# Refining a minibinder against an HTH cro/C1-type domain

The target was a bacterial HTH cro/C1-type domain-containing protein.

Target sequence: MIRQPENFPEQVKEVRRQLGLSQEELAHALGVSFATVNRWENGKTMPSKLAQRQFVSFCMDKNIDPTTGTGKP

Starting binder: SESILDKIEKLEDEIGDKFDKAFEKIVKSGSKEALEKAVEESYKLINELAGEVESPEAKAEFKEMKNMFGIFVKELKKLLAKVSQ

Structure prediction before any mutation:
């Protein structure tokens, strides 16, 4: 079960920070447009259930916890 | 009466629900078959909607959904191959 992410905009930013990706690079990796990632990070739109599932799958593949909010070198 | 953009959004949510149920079945029964069925059913629904996608805005949204789903399926198959137990 994927639950609705509580702080999705910050999770997206954290994933980009951990991987060193621009919004455009993350969008390419997820299969969405730059505009979609930008709207997610700015809290303009909520992700669909498919988008949430894809984001979780991406994080699992990269061994990333998007909820940490900590910069680990 | 329902716009095509609304139908695309509903399809994305329906696909997400299918995979939520499929993963639940895997946890309960250990069978990977539920995931393969969810993939097949999702592509069927996507193909059924394709004929209604006409405007440039709808085409862009539909293309994005298909691209995202294709990547999701590719990553899922890769993960399943790694845990072939």
């Amino acid at each position: 079960m994927i639950r609705q992410p509580e702080n999705f905009p910050e999770q997206v930013k954290e994933v980009r920070r951990q991987l060193g990706l621009s919004q455009e690079e993350l969008a390419h990796a997820l299969g969405v447009s730059f505009a979609t990632v930008n709207r997610w990070e700015n809290g303009k739109t909520m992700p669909s259930k498919l988008a949430q599932r894809q984001f979780v799958s991406f994080c699992m593949d990269k061994n990333i916890d998007p909820t940490t909010g900590t910069g680990k070198p | 009466s329902e716009s095509i953009l609304d139908k695309i959004e509903k399809l994305e949510d329906e696909i997400g629900d299918k995979f939520d149920k499929a993963f639940e079945k895997i946890v309960k029964s250990g069978s990977k078959e539920a995931l393969e069925k969810a993939v097949e059913e999702s592509y069927k629904l996507i193909n059924e909607l394709a004929g209604e996608v006409e405007s440039p805005e709808a085409k862009a949204e539909f293309k994005e959904m298909k691209n995202m789903f294709g990547i999701f399926v590719k990553e899922l198959k890769k993960l399943l191959a790694k845990v072939s137990q």

Every structure and binding effect described here was predicted by computation, not measured.

## Trial 1: E64->D

The swap E64->D, in binder helix 3, was predicted to be severely damaging. The glutamate had rested against target V32 and hydrogen-bonded to target T36 and to both the backbone and side chain of S33. With aspartate, the binder could not be placed reliably. Aspartate keeps the charge but is one carbon shorter, so reach probably mattered.

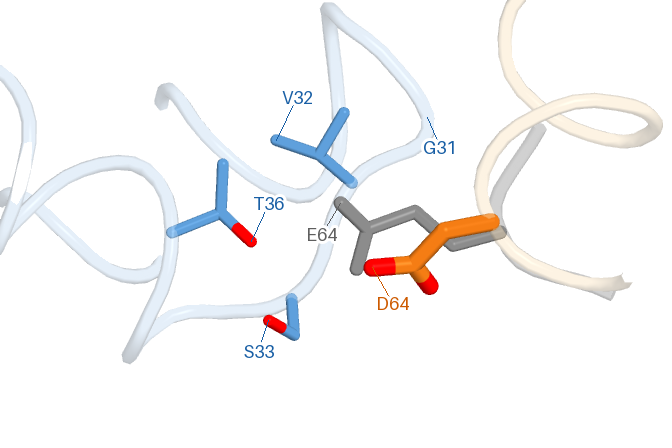
Binder swap E64->D beside target G31, V32, S33 and T36, with the old side chain gray, the new one orange and target residues blue. Here and below, any dashes link polar atoms that lie close in one sampled model; the text counts only contacts that most of the models share.

## Trial 2: D13->N, A60->E, E64->D

Combining D13->N in helix 1 with A60->E and E64->D in helix 3 was also predicted to be very damaging. Binder D13 had lain against target K49 and hydrogen-bonded to its backbone, while binder A60 had no stable partner. No dependable complex emerged. Because E64->D had been so costly alone, this said little about the other swaps.

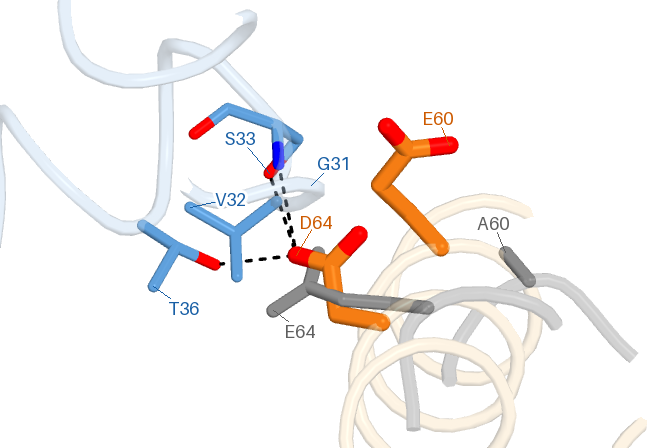
Binder swaps E64->D and A60->E, with target G31, V32, S33 and T36.

## Trial 3: A60->E, M68->I, F72->L

Together, the helix 3 swaps A60->E, M68->I and F72->L were predicted to be advantageous, and this design became the running best. Binder I68 kept the methionine's contacts with target V32, L50 and Q54, though not A51. Binder L72 met only target R53, where phenylalanine had also reached Q54 and S57, and binder E60 found no lasting partner.

Elsewhere, binder F23 gained contact with target M60, and binder F69 eased away from target L50. The new hydrophobic side chains may have fitted more comfortably, but the contacts did not explain the gain or single out a swap.

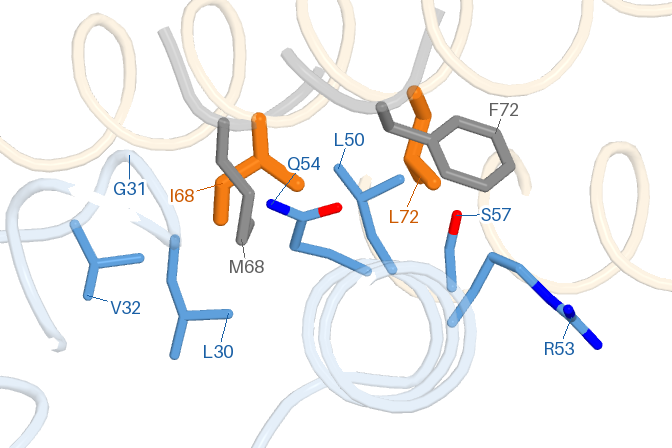
Binder swaps M68->I and F72->L among target V32, L50, R53, Q54 and S57.

## Trial 4: D17->E

In helix 1, D17->E was predicted to be tolerated, with essentially no change. Both acids lay against target K49 and formed a salt bridge with it, so the flexible lysine apparently accommodated either length. The swap was not kept at this point.

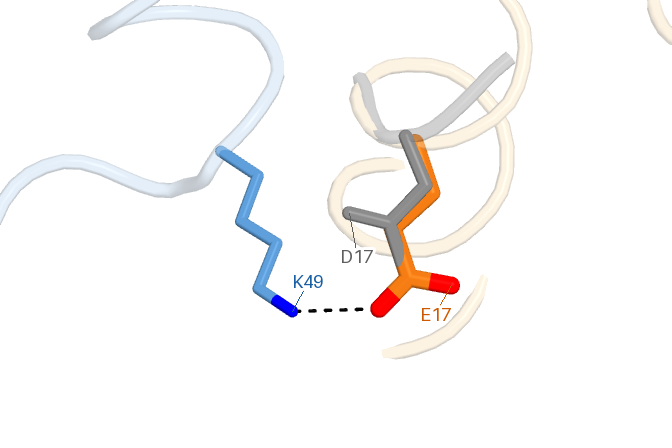
Binder swap D17->E next to target K49.

## Trial 5: E12->L, L72->N

Pairing E12->L in helix 1 with L72->N in helix 3 was predicted to be highly damaging. Binder E12 had hydrogen-bonded to target S48, which a leucine side chain cannot do. Binder L72 had leaned on target R53, and asparagine offers less nonpolar surface for that. The variant's placement was uncertain, and either swap could have been responsible.

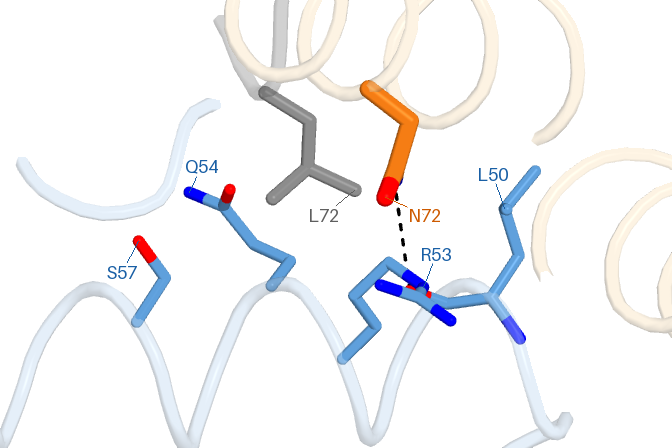
Binder swap L72->N with target L50, R53, Q54 and S57.

## Trial 6: E64->D

Repeated on the running best from trial 3, E64->D was again predicted to be severely damaging. Binder D64 still touched target V32 and hydrogen-bonded to T36 and the S33 backbone, but lost the S33 side chain, while binder E60 picked up a bond to that serine.

Hydrogen bonds from binder E12 to target L50 and from binder N67 to target G31 also disappeared, as did binder F23's contact with target M60. The shorter acid may have shifted the whole binder to reach its partners.

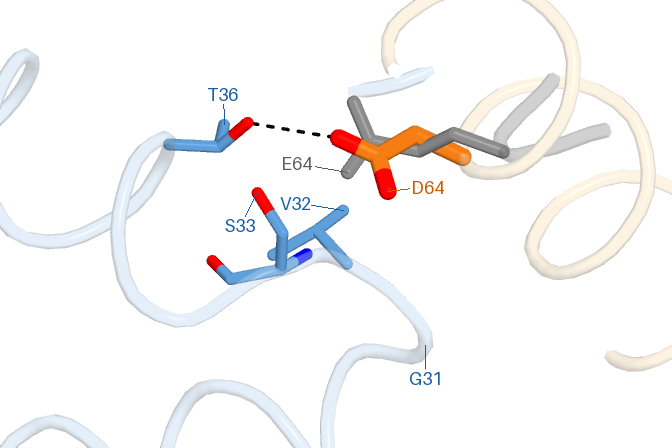
Binder swap E64->D facing target G31, V32, S33 and T36.

## Trial 7: F69->V, L72->T

The helix 3 pair F69->V and L72->T was predicted to be damaging. Binder V69 settled against target L50, which phenylalanine had only grazed, and binder T72 exchanged leucine's contact with target R53 for a hydrogen bond to Q54. Binder F19 gained target L50 and R53, while binder N67 lost its bond to target G31. The new contacts apparently did not repay the losses.

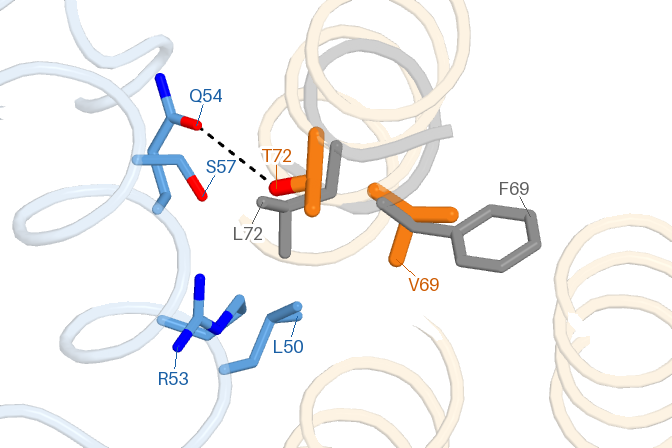
Binder swaps L72->T and F69->V near target L50, R53, Q54 and S57.

## Trial 8: E9->F, D17->E

Making E9->F and D17->E in helix 1 was predicted to be advantageous, and both entered the running best. Binder E9 had had no consistent partner, whereas phenylalanine lay against target P47 and S48. Binder position 17 kept its salt bridge to target K49, although binder N67 lost its packing against target G31.

Since D17->E alone had been neutral, F9 probably supplied the gain. An aromatic face is a good match for a proline ring.

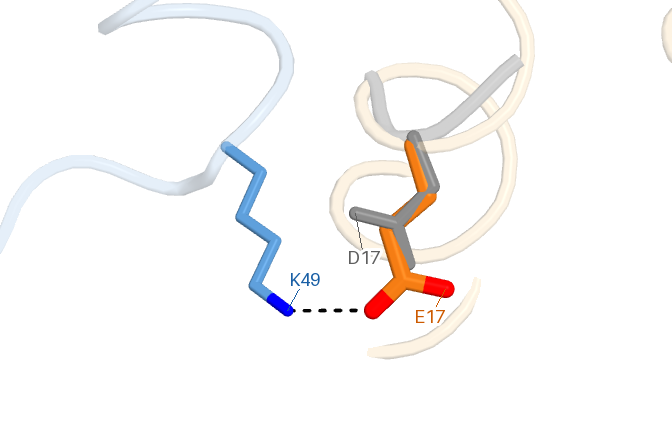
Binder swap D17->E alongside target K49.

## Trial 9: E17->Q, D20->E

Further along helix 1, E17->Q with D20->E was predicted to be strongly damaging. Binder Q17 still touched target K49 but, being neutral, gave up the salt bridge. Binder E20 kept the aspartate's salt bridge to target R53 and added packing against it. The lost charge was the likelier cause, though the longer acid was never tested alone.

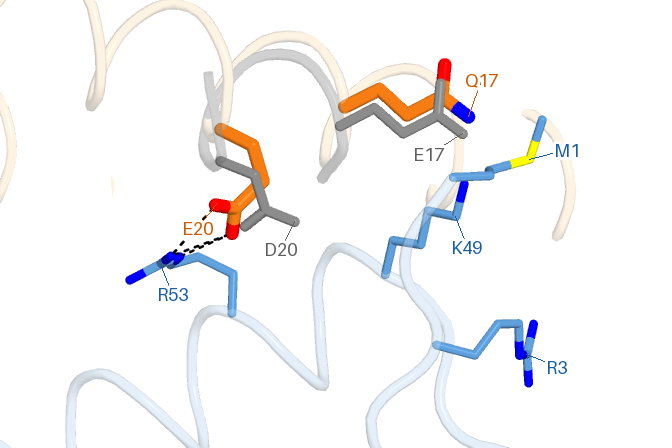
Binder swaps D20->E and E17->Q with target M1, R3, K49 and R53.

## Trial 10: L72->N

On its own, L72->N was predicted to be very damaging. In the running best, binder L72 nestled among target L50, R53 and Q54. Asparagine kept L50 and R53 but lost Q54, and binder E12 stopped packing against target L50. New contacts from binder F19, I68 and I71 did not compensate. Asparagine is close to leucine in shape, so the likely cost was burying a polar amide without a hydrogen-bond partner on the target.

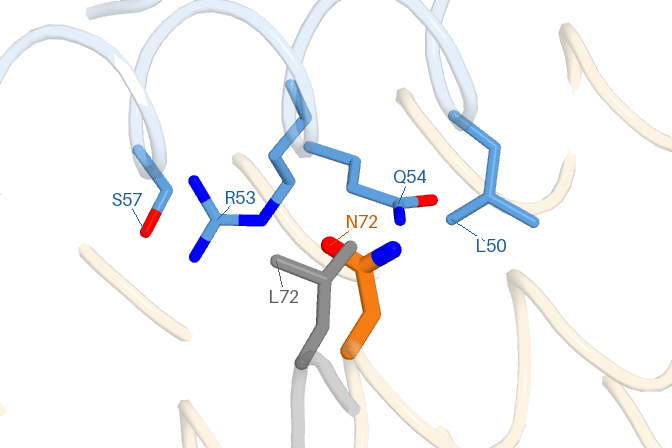
Binder swap L72->N amid target L50, R53, Q54 and S57.

## Trial 11: I15->G, E17->D, I71->V

I15->G and E17->D in helix 1, with I71->V in helix 3, were predicted to be heavily damaging. Binder I15 had only brushed target L50, and binder I71 had skimmed target L30, G31 and Q54, yet the variant had no trustworthy binding position. Aspartate at binder position 17 had previously paired with target K49 about as well as glutamate. Glycine, which tends to destabilize helices, was a more plausible suspect.

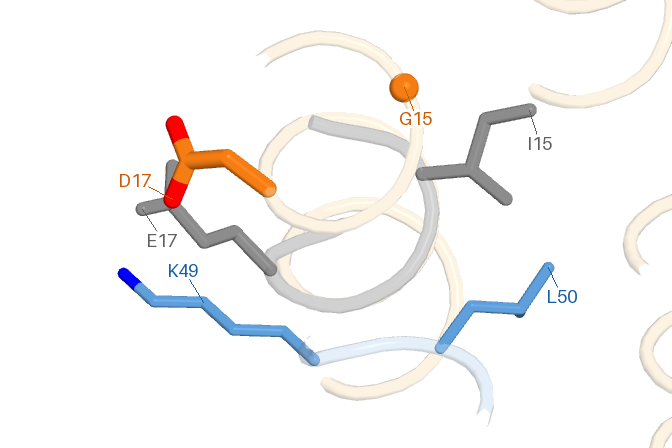
Binder swaps E17->D and I15->G, overlaid on the earlier design's pose, with target K49 and L50.

## Trial 12: F19->D, N67->S, I71->Q

Changing F19->D in helix 1 alongside N67->S and I71->Q in helix 3 was predicted to be severely damaging. Binder N67 had hydrogen-bonded to the backbone of target G31, while binder F19 and I71 had made only glancing contacts. With no reliable complex, the cause stayed open. Serine may have been too short, or a charge replacing F19 may have disturbed the binder's own core.

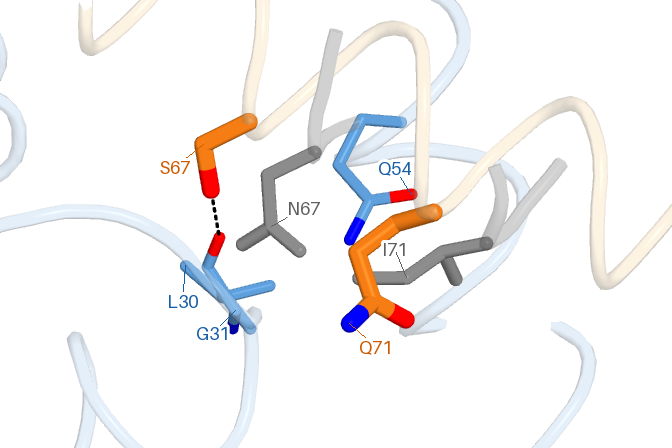
Binder swaps I71->Q and N67->S near target L30, G31 and Q54.

## Trial 13: E12->M, F23->K, E64->N

The set of E12->M and F23->K in helix 1 and E64->N in helix 3 was predicted to be highly damaging. Binder M12 still touched target S48 but lost the hydrogen bond to it and the contacts with L50. Binder K23 abandoned target R53, where phenylalanine had rested, perhaps because like charges repel. Binder N64, like aspartate before it, missed the side chain of target S33.

Binder E60 gained bonds to target S33 and R39, but binder E17, N67 and L72 all lost contacts. No swap could be blamed individually.

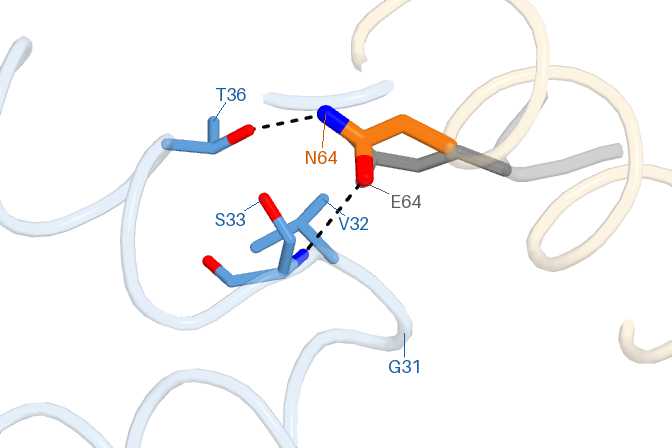
Binder swap E64->N beside target G31, V32, S33 and T36.

## Trial 14: F9->K, D13->N, I68->H

With F9->K and D13->N in helix 1 and I68->H in helix 3, the effect was predicted to be very damaging. The swaps removed the ring lying on target P47, neutralized an acid beside target K49, and put a polar group where isoleucine had met target V32, L50 and Q54. Any of these might have hurt, and the modelled complex was too uncertain to distinguish them.

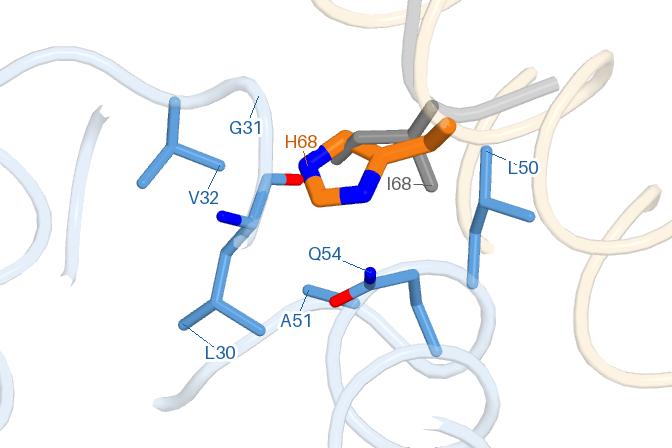
Binder swap I68->H among target V32, L50, A51 and Q54.

## Trial 15: E75->K

A charge reversal in helix 3, E75->K, was predicted to be advantageous and joined the running best. The binder's glutamate had sat near another acid, target D61. Lysine formed a salt bridge with that residue and hydrogen-bonded to target Q54 and S57. This lone swap earned the credit, most likely by turning repulsion into attraction.

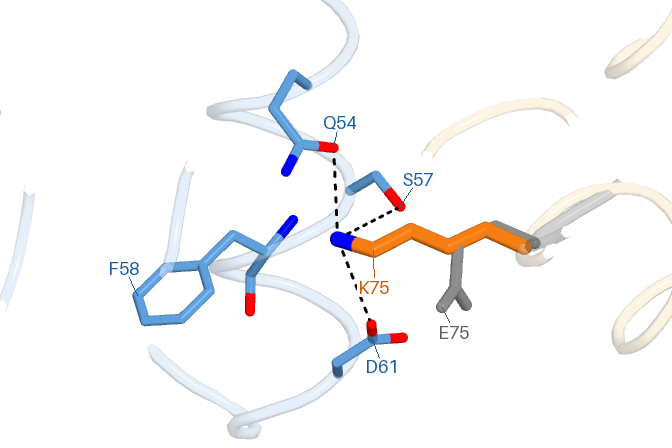
Binder swap E75->K with target Q54, S57, F58 and D61.

## Trial 16: F69->Q, I71->V

In helix 3, F69->Q plus I71->V was predicted to be strongly damaging. Little changed locally: binder Q69 grazed target L50 as phenylalanine had, and binder V71 kept a faint contact with target Q54 while leaving L30 and G31. Farther away, binder F9 lost target P47 and S48, and binder E12 lost its packing against target L50. The replaced residues may therefore have helped hold the binder's helices in position.

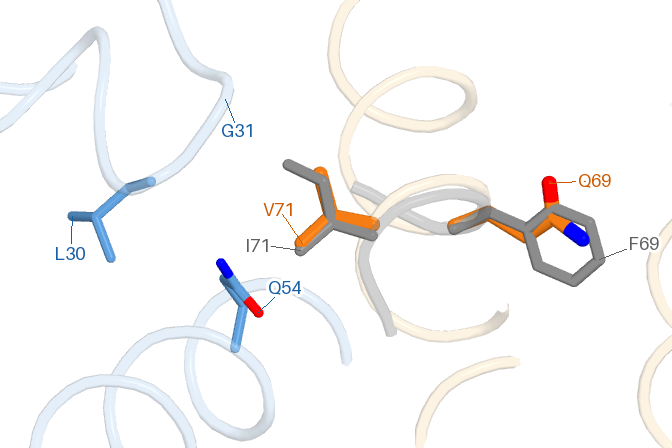
Binder swaps I71->V and F69->Q near target L30, G31 and Q54.

## The best design

The design from trial 15 was the best overall, predicted to bind far better than the start and with a confidently modelled interface. It carried E9->F, D17->E, A60->E, M68->I, F72->L and E75->K.

Final binder: SESILDKIFKLEDEIGEKFDKAFEKIVKSGSKEALEKAVEESYKLINELAGEVESPEAKEEFKEMKNIFGILVKKLKKLLAKVSQ

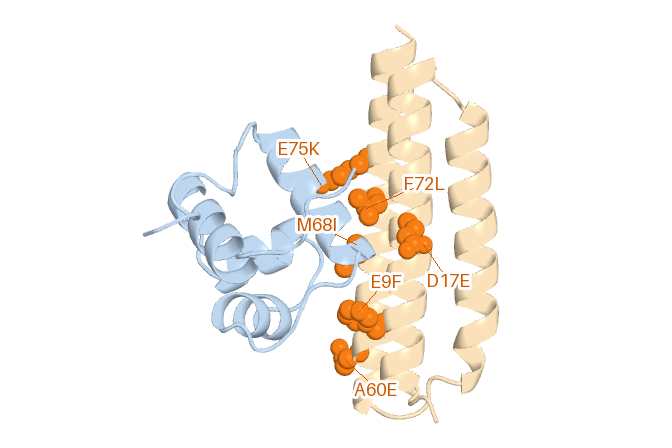
The final complex, with the target pale blue, the binder pale orange and side chains that differ from the start as orange spheres.

## What this target wants

On binder helix 1, the predictions favored an aromatic ring at position 9 against target P47 and S48, and an acid of either length at 17 for target K49. The best design also retained binder E12 for target S48 and L50, binder D13 for target K49, and binder D20 and F23 for target R53, although these were changed only in combinations.

On binder helix 3, they favored glutamate at 64, long enough to engage target S33 and T36 fully. Nonpolar side chains suited binder positions 68 and 72, covering target V32, L50, R53 and Q54, and lysine at 75 complemented target D61.

The predictions argued against shortening binder E64, making position 72 polar, or placing an acid beside target D61. More tentatively, they discouraged shrinking or adding polarity to binder I15, F19, F69 and I71, which may support the fold despite their modest contact with the target.